The target is an ATPase from Alphaproteobacteria, possibly a single domain of it.

Target sequence (residues cited without a prefix): MSDTRIEKTIFINSTPENVWLYLTDKEKLGEWFHPTNVNLSAGKDYQLLGDSGDKICWGRVVEAQAPSRLVYTFTHGHLDGVETTVIWELSPVHDGTLLKLTHEGLANDAVSDPLGMLISHDKGWDDHFGRLREKAAS

Starting antibody Fv (heavy chain H: and light chain L:, each numbered sequentially): VH: EVQLVESGGGLVQPGRSLRLSCAASGFTFSKSSMHWVRQAPGKGLEWVSGINHQNKILGYADSVKGRFTISRDNAKNSLYLQMNSLRAEDTALYYCAKKIKHKKHYGGSGFVWGQGTMVTVSS VL: DIQMTQSPSSVSASVGDRVTITCRATQGIRKFLAWYQQKPGKAPKLLIYAADNLESGVPSRFSGSGSGTDFTLTISSLQPEDFATYYCQQYNDFPRTFGGGTKVEIK

In silico complex, binder last:
Amino acid sequence: MSDTRIEKTIFINSTPENVWLYLTDKEKLGEWFHPTNVNLSAGKDYQLLGDSGDKICWGRVVEAQAPSRLVYTFTHGHLDGVETTVIWELSPVHDGTLLKLTHEGLANDAVSDPLGMLISHDKGWDDHFGRLREKAAS
Amino acid sequence: EVQLVESGGGLVQPGRSLRLSCAASGFTFSKSSMHWVRQAPGKGLEWVSGINHQNKILGYADSVKGRFTISRDNAKNSLYLQMNSLRAEDTALYYCAKKIKHKKHYGGSGFVWGQGTMVTVSS
Amino acid sequence: DIQMTQSPSSVSASVGDRVTITCRATQGIRKFLAWYQQKPGKAPKLLIYAADNLESGVPSRFSGSGSGTDFTLTISSLQPEDFATYYCQQYNDFPRTFGGGTKVEIK
């Protein structure tokens, strides 16, 4: 139960180096995911912002090995700081990118509706990936 | 039923210390986020600090940073607030609070509260 | 820190009146807002969570609305037992912050 995780794999018609910019550059992140207050780099704190500038989530970049591996924590303020982990892995595939997402820690016993949290984030990632495929393809 | 019983308040001189306790029952304490909220006489509510089920301190109000320390002991179902270097403006009723869990609402909610313990800091 | 501005600070009303209390955040808090009722000498009691969800056991004359920065608590027909001070609280960010309170007095 507590080890349940979201795992998603998608293909993007762009190089790993370009996809990396869409995962780490604050302007590129805002095109498909959420704006951030900083570019994502190892050891740095970051915030995800909504369209009106409201803080949605925050965390710390644990690893950033361009262009292949990005790991950051993902803290939910309205859930009393429940901390989850997001892992991105990029592999080159036929002039494009195989992008793998792992999101751990969502099914937490302290959350009143762990399945609802899983479903909400699962749907959210699917929606974001639709935009990522479009924006990063070039 | 959820019960939160605060203790440890009293009359103390400025510069002294107090340790508040909150004994919890009627729920799984180790899976719950716990908070301290205070209310000065005749004034509004001020969140002081919180600590979640992962034992992560959720922060402190600016007015108490560096002086107060929140902690929990899951074996004793207890929440604590160590208050050092007390000032007159710390005079308040201190409430223990638990985050309410709602079925099918993962987004969280507000607090259920104890009755509070009074801290008076006066020369 | 997110400041919560609550208005009015007090209101005098008759039984049966509709009472509206507003709460404004200095930054967006989505729908992560709670309303509490506090009677003299008592701990606060949760009325509304997530801006518009009624807590179990709370009379249906209470309702909440809003998202983002502007929120409203409405008592549709004031009753004598509704004499209390009402507080909003955001739980989007830390530190958690409360509005200054609205004291509702029955004429």

All structures and binding effects described here are computed predictions, and none comes from a laboratory measurement.

Problem: If I introduce L:Phe32→Thr into the starting design, does predicted binding go down?

Solution: Yes, it drops sharply. In the parent, the best design so far, this CDR-L1 ring rests against the target's His78. With threonine, the complex cannot be modelled reliably. A short, branched side chain probably cannot replace the broad face that the ring offers the histidine.

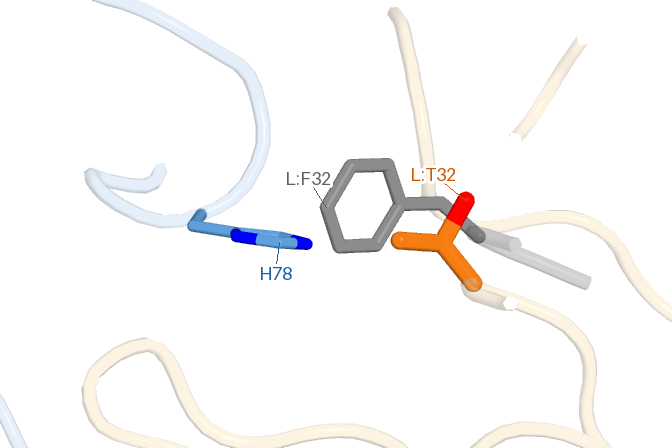
L:Phe32→Thr beside His78, with the old side chain gray, the new one orange and the target blue. The close-ups each come from a single predicted structure, whose polar contacts are dashed; the description keeps to bonds found in a majority of the models.

Problem: Where does L:Tyr91→Leu stand relative to the parent in predicted binding?

Solution: Far behind. This CDR-L3 tyrosine also lies against His78, and the mutant has no dependable binding geometry. Leucine is hydrophobic but lacks a flat ring and a hydroxyl, which suggests that greasy bulk alone is insufficient here.

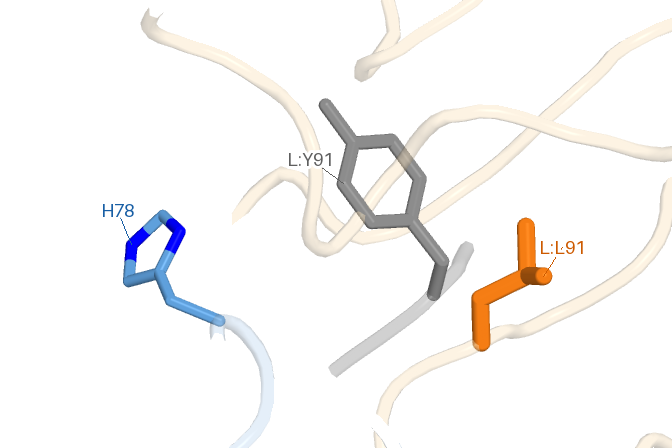
L:Tyr91→Leu beside the target's His78.

Problem: For modelled binding, is H:His105→Asn/H:Gly107→Leu an upgrade or a downgrade?

Solution: An upgrade, and this design becomes the parent. Both CDR-H3 positions keep their roles: the backbone of H:105 hydrogen-bonds to Ser112, and H:107 only grazes His78 and Leu79. Nearby, H:Lys101 gains a hydrogen bond to the Asp109 backbone, while H:Tyr106 loses its bond to Ser120 and L:Phe94 leaves Gly77. Replacing a flexible glycine may steady the loop, but neither mutation can be credited alone.

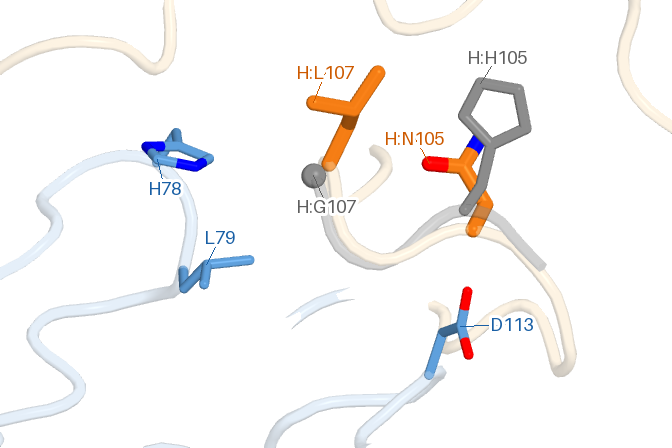
H:His105→Asn/H:Gly107→Leu with the target's His78, Leu79 and Asp113.

Problem: Does L:Arg30→Gln make the antibody a weaker binder in the prediction?

Solution: No, a stronger one, and the mutation is carried forward. The CDR-L1 arginine touches Ile56, on a target strand, and hydrogen-bonds to its backbone. Glutamine keeps only the touch. Meanwhile, H:Lys101 gains contact with Ala110, and the backbones of H:His102 and H:Tyr106 bond to Asp113. Removing a positive charge near Lys55 may let the antibody settle better, though the local contacts do not explain the gain.

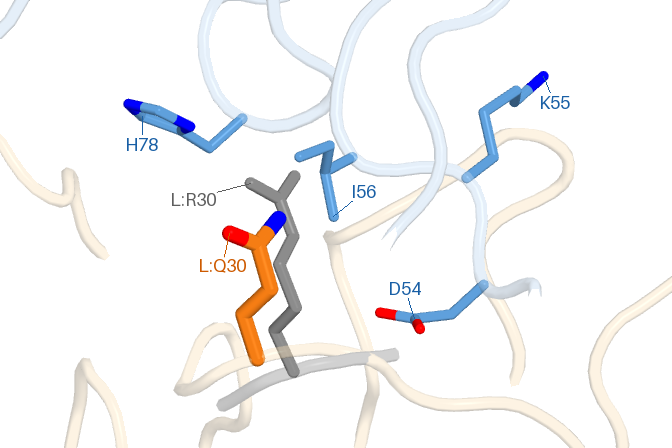
L:Arg30→Gln with the target's Asp54, Lys55, Ile56 and His78.

Problem: What would you expect if H:Ser109→Tyr were applied?

Solution: Expect stronger binding; this design is the new parent. The CDR-H3 serine makes no lasting contact, whereas tyrosine reaches both His78 and Asp80 and hydrogen-bonds to the latter. It probably suits this spot because it combines a ring for the histidine with a hydroxyl for the carboxylate.

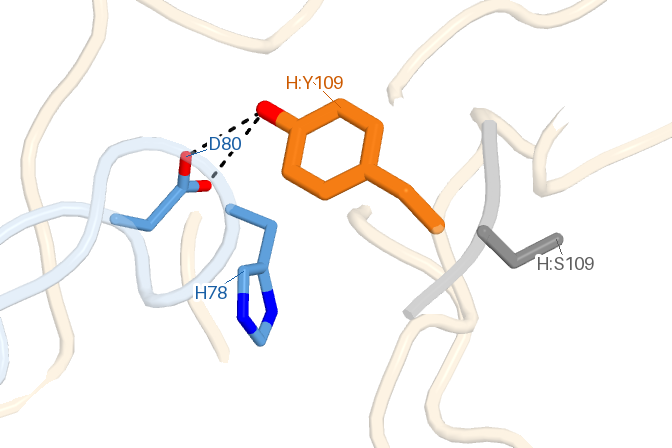
H:Ser109→Tyr with the target's His78 and Asp80.

Problem: After L:Asn92→Leu, is the antibody predicted to attach better?

Solution: No, it attaches less well, so the parent stays. The CDR-L3 asparagine hydrogen-bonds to the Lys55 backbone, which a leucine side chain cannot do; leucine leans on Trp58 instead. The heavy chain gains backbone partners at Gly81 and Ala110, but the salt bridges from H:Lys31 to Asp109 and H:Lys56 to Glu83 disappear. The new hydrophobic contact apparently does not repay the lost polar ones.

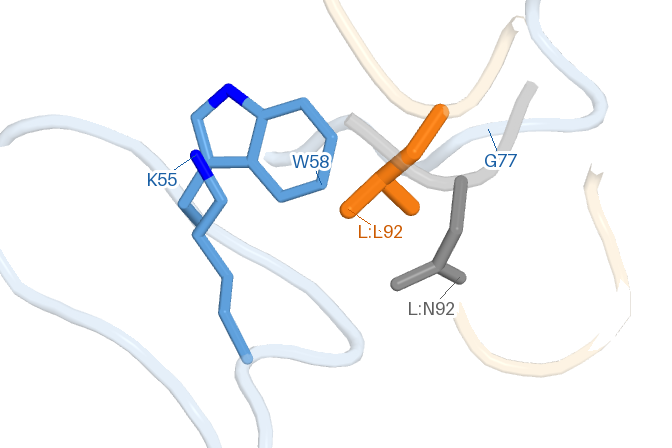
L:Asn92→Leu with the target's Lys55, Trp58 and Gly77.

Problem: If I introduce L:Phe32→Tyr, does computed binding go down?

Solution: No, it holds steady, and the parent keeps phenylalanine. Tyrosine meets His78 just as phenylalanine does, and its hydroxyl finds no new partner. The aromatic ring seems to be what matters.

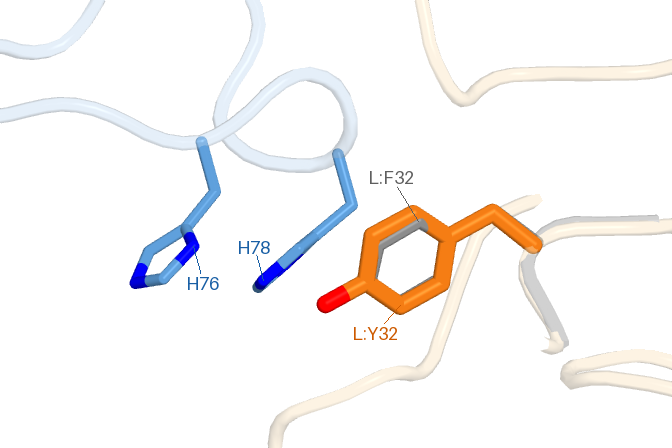
L:Phe32→Tyr with the target's His76 and His78.

Problem: Where does H:Tyr106→Pro stand against the parent in modelled binding?

Solution: About level, so it is not adopted. This CDR-H3 tyrosine covers Asp113 and the helical residues Gly116, Met117 and Ser120, while its backbone bonds to His78 and Asp113. Proline, which has no backbone NH, loses the Asp113 bond and falls short of Ser120, but keeps the rest. Its rigidity may offset those losses.

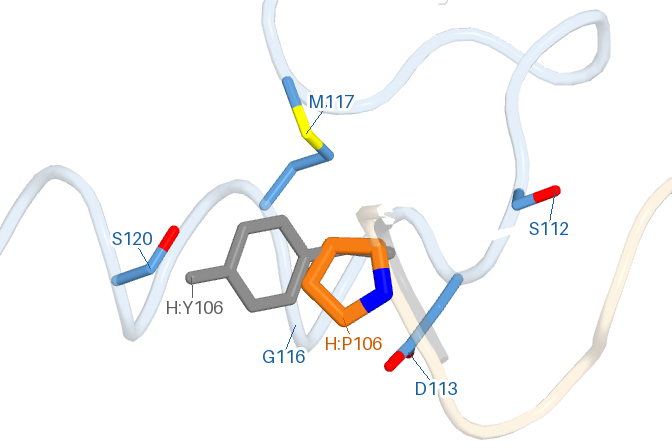
H:Tyr106→Pro with the target's Ser112, Asp113, Gly116, Met117 and Ser120.

Problem: Is H:Ile100→Pro a predicted upgrade or downgrade?

Solution: A large downgrade. The isoleucine only brushes Ser112 and proline makes no stable contact, but the effects spread along CDR-H3. H:Gly108 loses its backbone bond to Ser112, and H:Tyr109 loses both its His78 contact and its Asp80 hydrogen bond, although H:Lys99 gains a salt bridge to Asp80. Proline here probably distorts the loop.

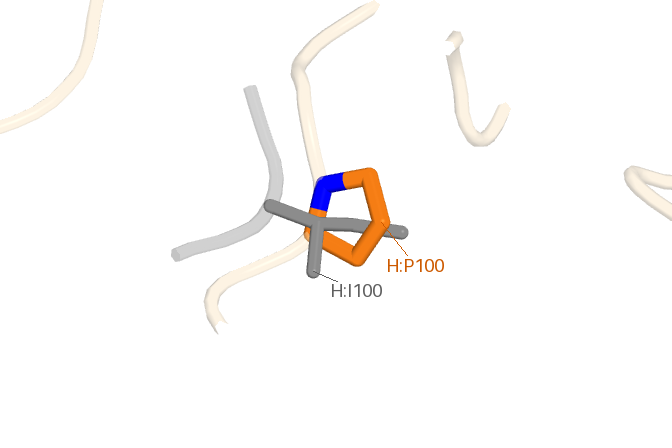
H:Ile100→Pro, with no target residue near enough to be drawn.

Problem: Does H:Lys104→Pro/L:Gly28→Leu make this a weaker binder in the model?

Solution: Yes, much weaker. H:104 stays at the fringe of Asp113, while the CDR-L1 leucine turns a glancing approach to Asp54 into closer contact. H:Tyr106 regains its Ser120 bond, but H:His102 and H:Asn105 lose their backbone bonds to Asp113, and H:Lys101 leaves Val111. Proline may bend CDR-H3 unfavorably, or leucine may sit poorly beside a carboxylate; this design cannot separate the two.

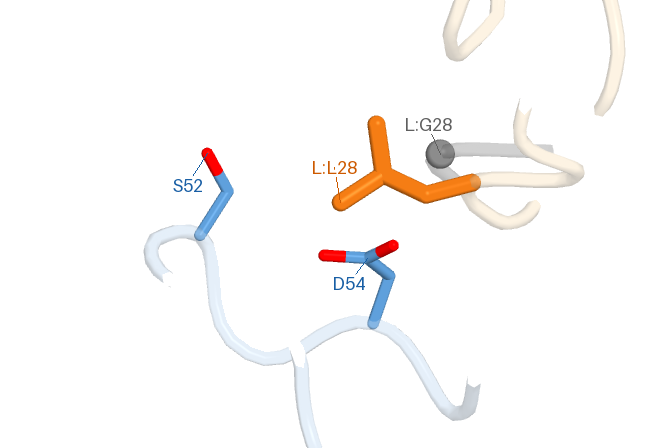
L:Gly28→Leu with the target's Ser52 and Asp54.

Problem: What would you expect from H:Asn105→Tyr?

Solution: Expect much weaker binding. In the parent, the asparagine's backbone hydrogen-bonds to Asp113, whereas tyrosine merely skims Ser112 and Asp113. Neighboring H:Tyr106 loses its backbone bonds to His78 and Asp113, and H:Lys101 loses Val111. The loop shape that accommodates asparagine or histidine may not suit the larger tyrosine.

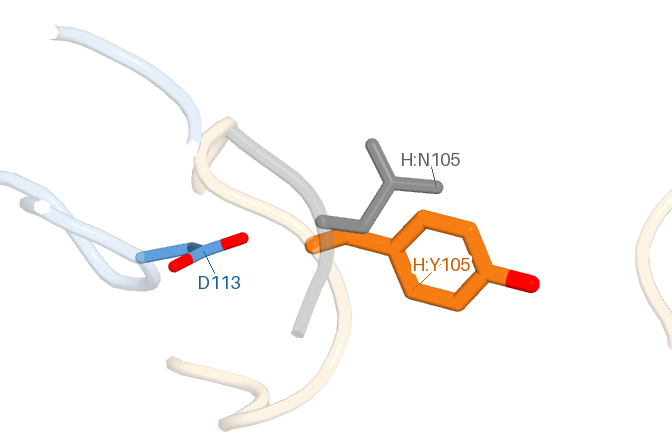
H:Asn105→Tyr beside the target's Asp113.

Problem: After H:Tyr109→Ser/L:Phe32→His, is attachment predicted to improve?

Solution: No, it weakens. Returning to serine gives up the contacts with His78 and Asp80, and H:Gly108 loses its bond to Ser112. The light-chain histidine stays against His78 and adds a hydrogen bond to it. Since H:Tyr109 helps when introduced alone, its removal is the likely cost, and the histidine's own effect remains unknown.

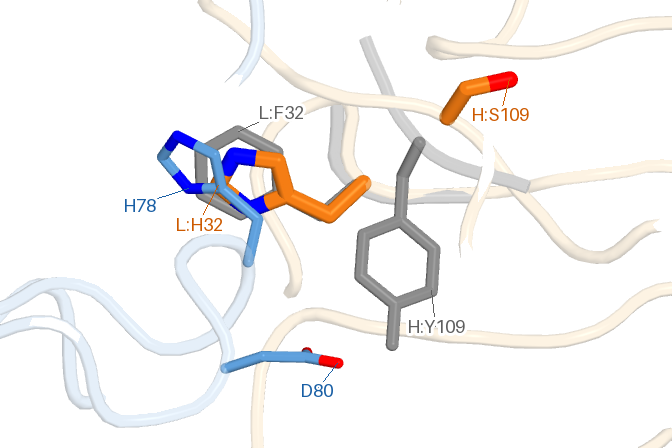
H:Tyr109→Ser/L:Phe32→His with the target's His78 and Asp80.

Problem: If I introduce H:Leu58→Phe/L:Phe32→Leu, does modelled binding go down?

Solution: Yes, it falls steeply. In CDR-H2, the contact of H:58 moves from Asp80 to Gly81, while L:Leu32 touches Gly77 and His78. H:Ser33 and H:His35 both lose their hydrogen bonds to Asp80, despite CDR-H3 gains at Ala110, Ser112 and Ser120. The bulkier H:Phe58 may dislodge Asp80, but losing the light-chain ring could also be responsible.

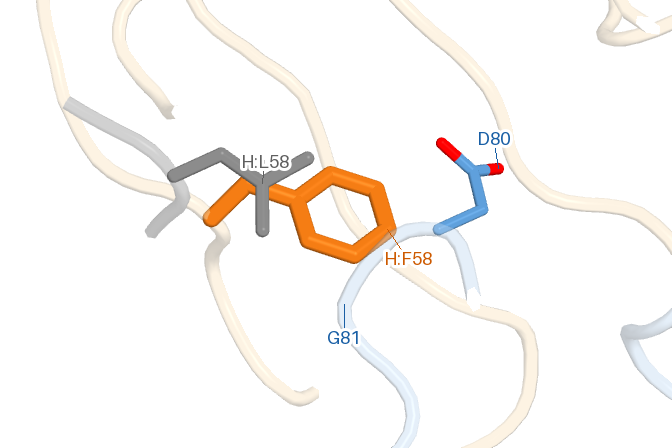
H:Leu58→Phe with the target's Asp80 and Gly81.

Problem: Where does H:Lys31→Leu/H:Gly108→Glu stand against the parent in computed binding?

Solution: Far behind. Leucine in CDR-H1 cannot keep the lysine's salt bridge to Asp109. Glutamate forfeits the glycine's backbone bond to Ser112 and brings a negative charge close to Asp80. The backbone bonds from H:His102 and H:Asn105 to Asp113, and from H:Tyr106 to His78, also vanish. Both mutations look ill suited to this acidic surface, though their shares are unresolved.

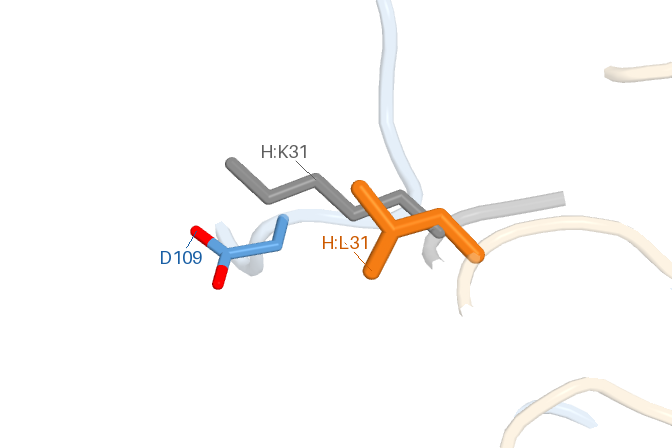
H:Lys31→Leu beside the target's Asp109.

Problem: For predicted binding, is L:Tyr91→Arg an upgrade or a downgrade?

Solution: A severe downgrade. The parent's tyrosine lies against His78 and shares a backbone hydrogen bond with it; with arginine, no trustworthy complex emerges. A positive charge might seem attractive near Asp80, but arginine, like leucine, probably cannot supply the aromatic fit.

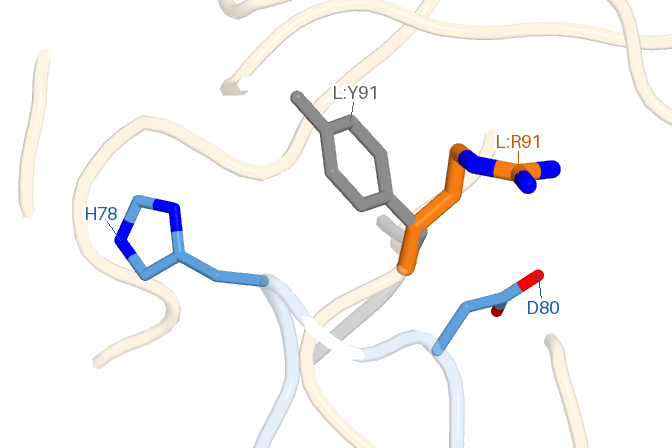
L:Tyr91→Arg with the target's His78 and Asp80.

The best design overall carries H:His105→Asn/H:Gly107→Leu/H:Ser109→Tyr/L:Arg30→Gln. It has a confidently modelled interface and is predicted to bind far better than the starting antibody.

Its sequence: VH: EVQLVESGGGLVQPGRSLRLSCAASGFTFSKSSMHWVRQAPGKGLEWVSGINHQNKILGYADSVKGRFTISRDNAKNSLYLQMNSLRAEDTALYYCAKKIKHKKNYLGYGFVWGQGTMVTVSS VL: DIQMTQSPSSVSASVGDRVTITCRATQGIQKFLAWYQQKPGKAPKLLIYAADNLESGVPSRFSGSGSGTDFTLTISSLQPEDFATYYCQQYNDFPRTFGGGTKVEIK

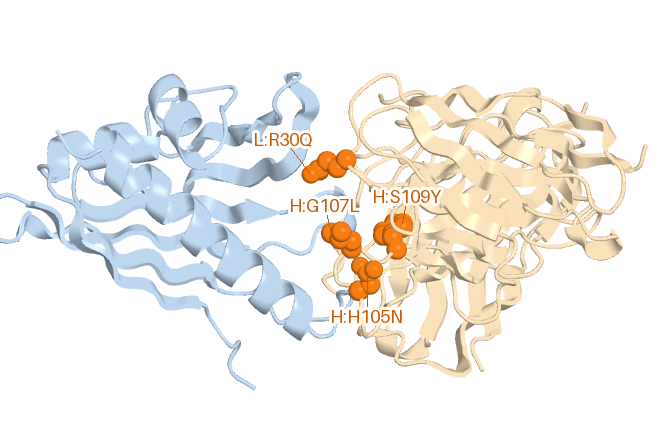
The final complex, with the target pale blue, the antibody pale orange and the mutated side chains as orange spheres.

The predictions favor a binder built around the target's His78 and Asp80. His78 prefers aromatic neighbors: phenylalanine or tyrosine at L:32, and tyrosine at L:91 and H:109, with H:Leu107 alongside. Asp80 takes hydrogen bonds from H:Ser33, H:His35 and H:Tyr109, a salt bridge from L:Arg96, and contact from H:Leu58.

Around this core, the models favor polar L:Asn92 for the Lys55 backbone and glutamine over arginine at L:30. They also retain complementary charges, with H:Lys31 facing Asp109, H:Lys56 facing Glu83 and L:Asp93 facing Lys55. CDR-H3 holds Ser112 and Asp113 through its backbone, so its shape appears to matter as much as its side chains.

The predictions argue against nonaromatic residues at L:32 or L:91, proline at H:100 and tyrosine at H:105, although proline is tolerated at H:106. Proline at H:104, extra bulk at H:58 and a negative charge near Asp80 are also suspect, but each is seen only alongside another mutation.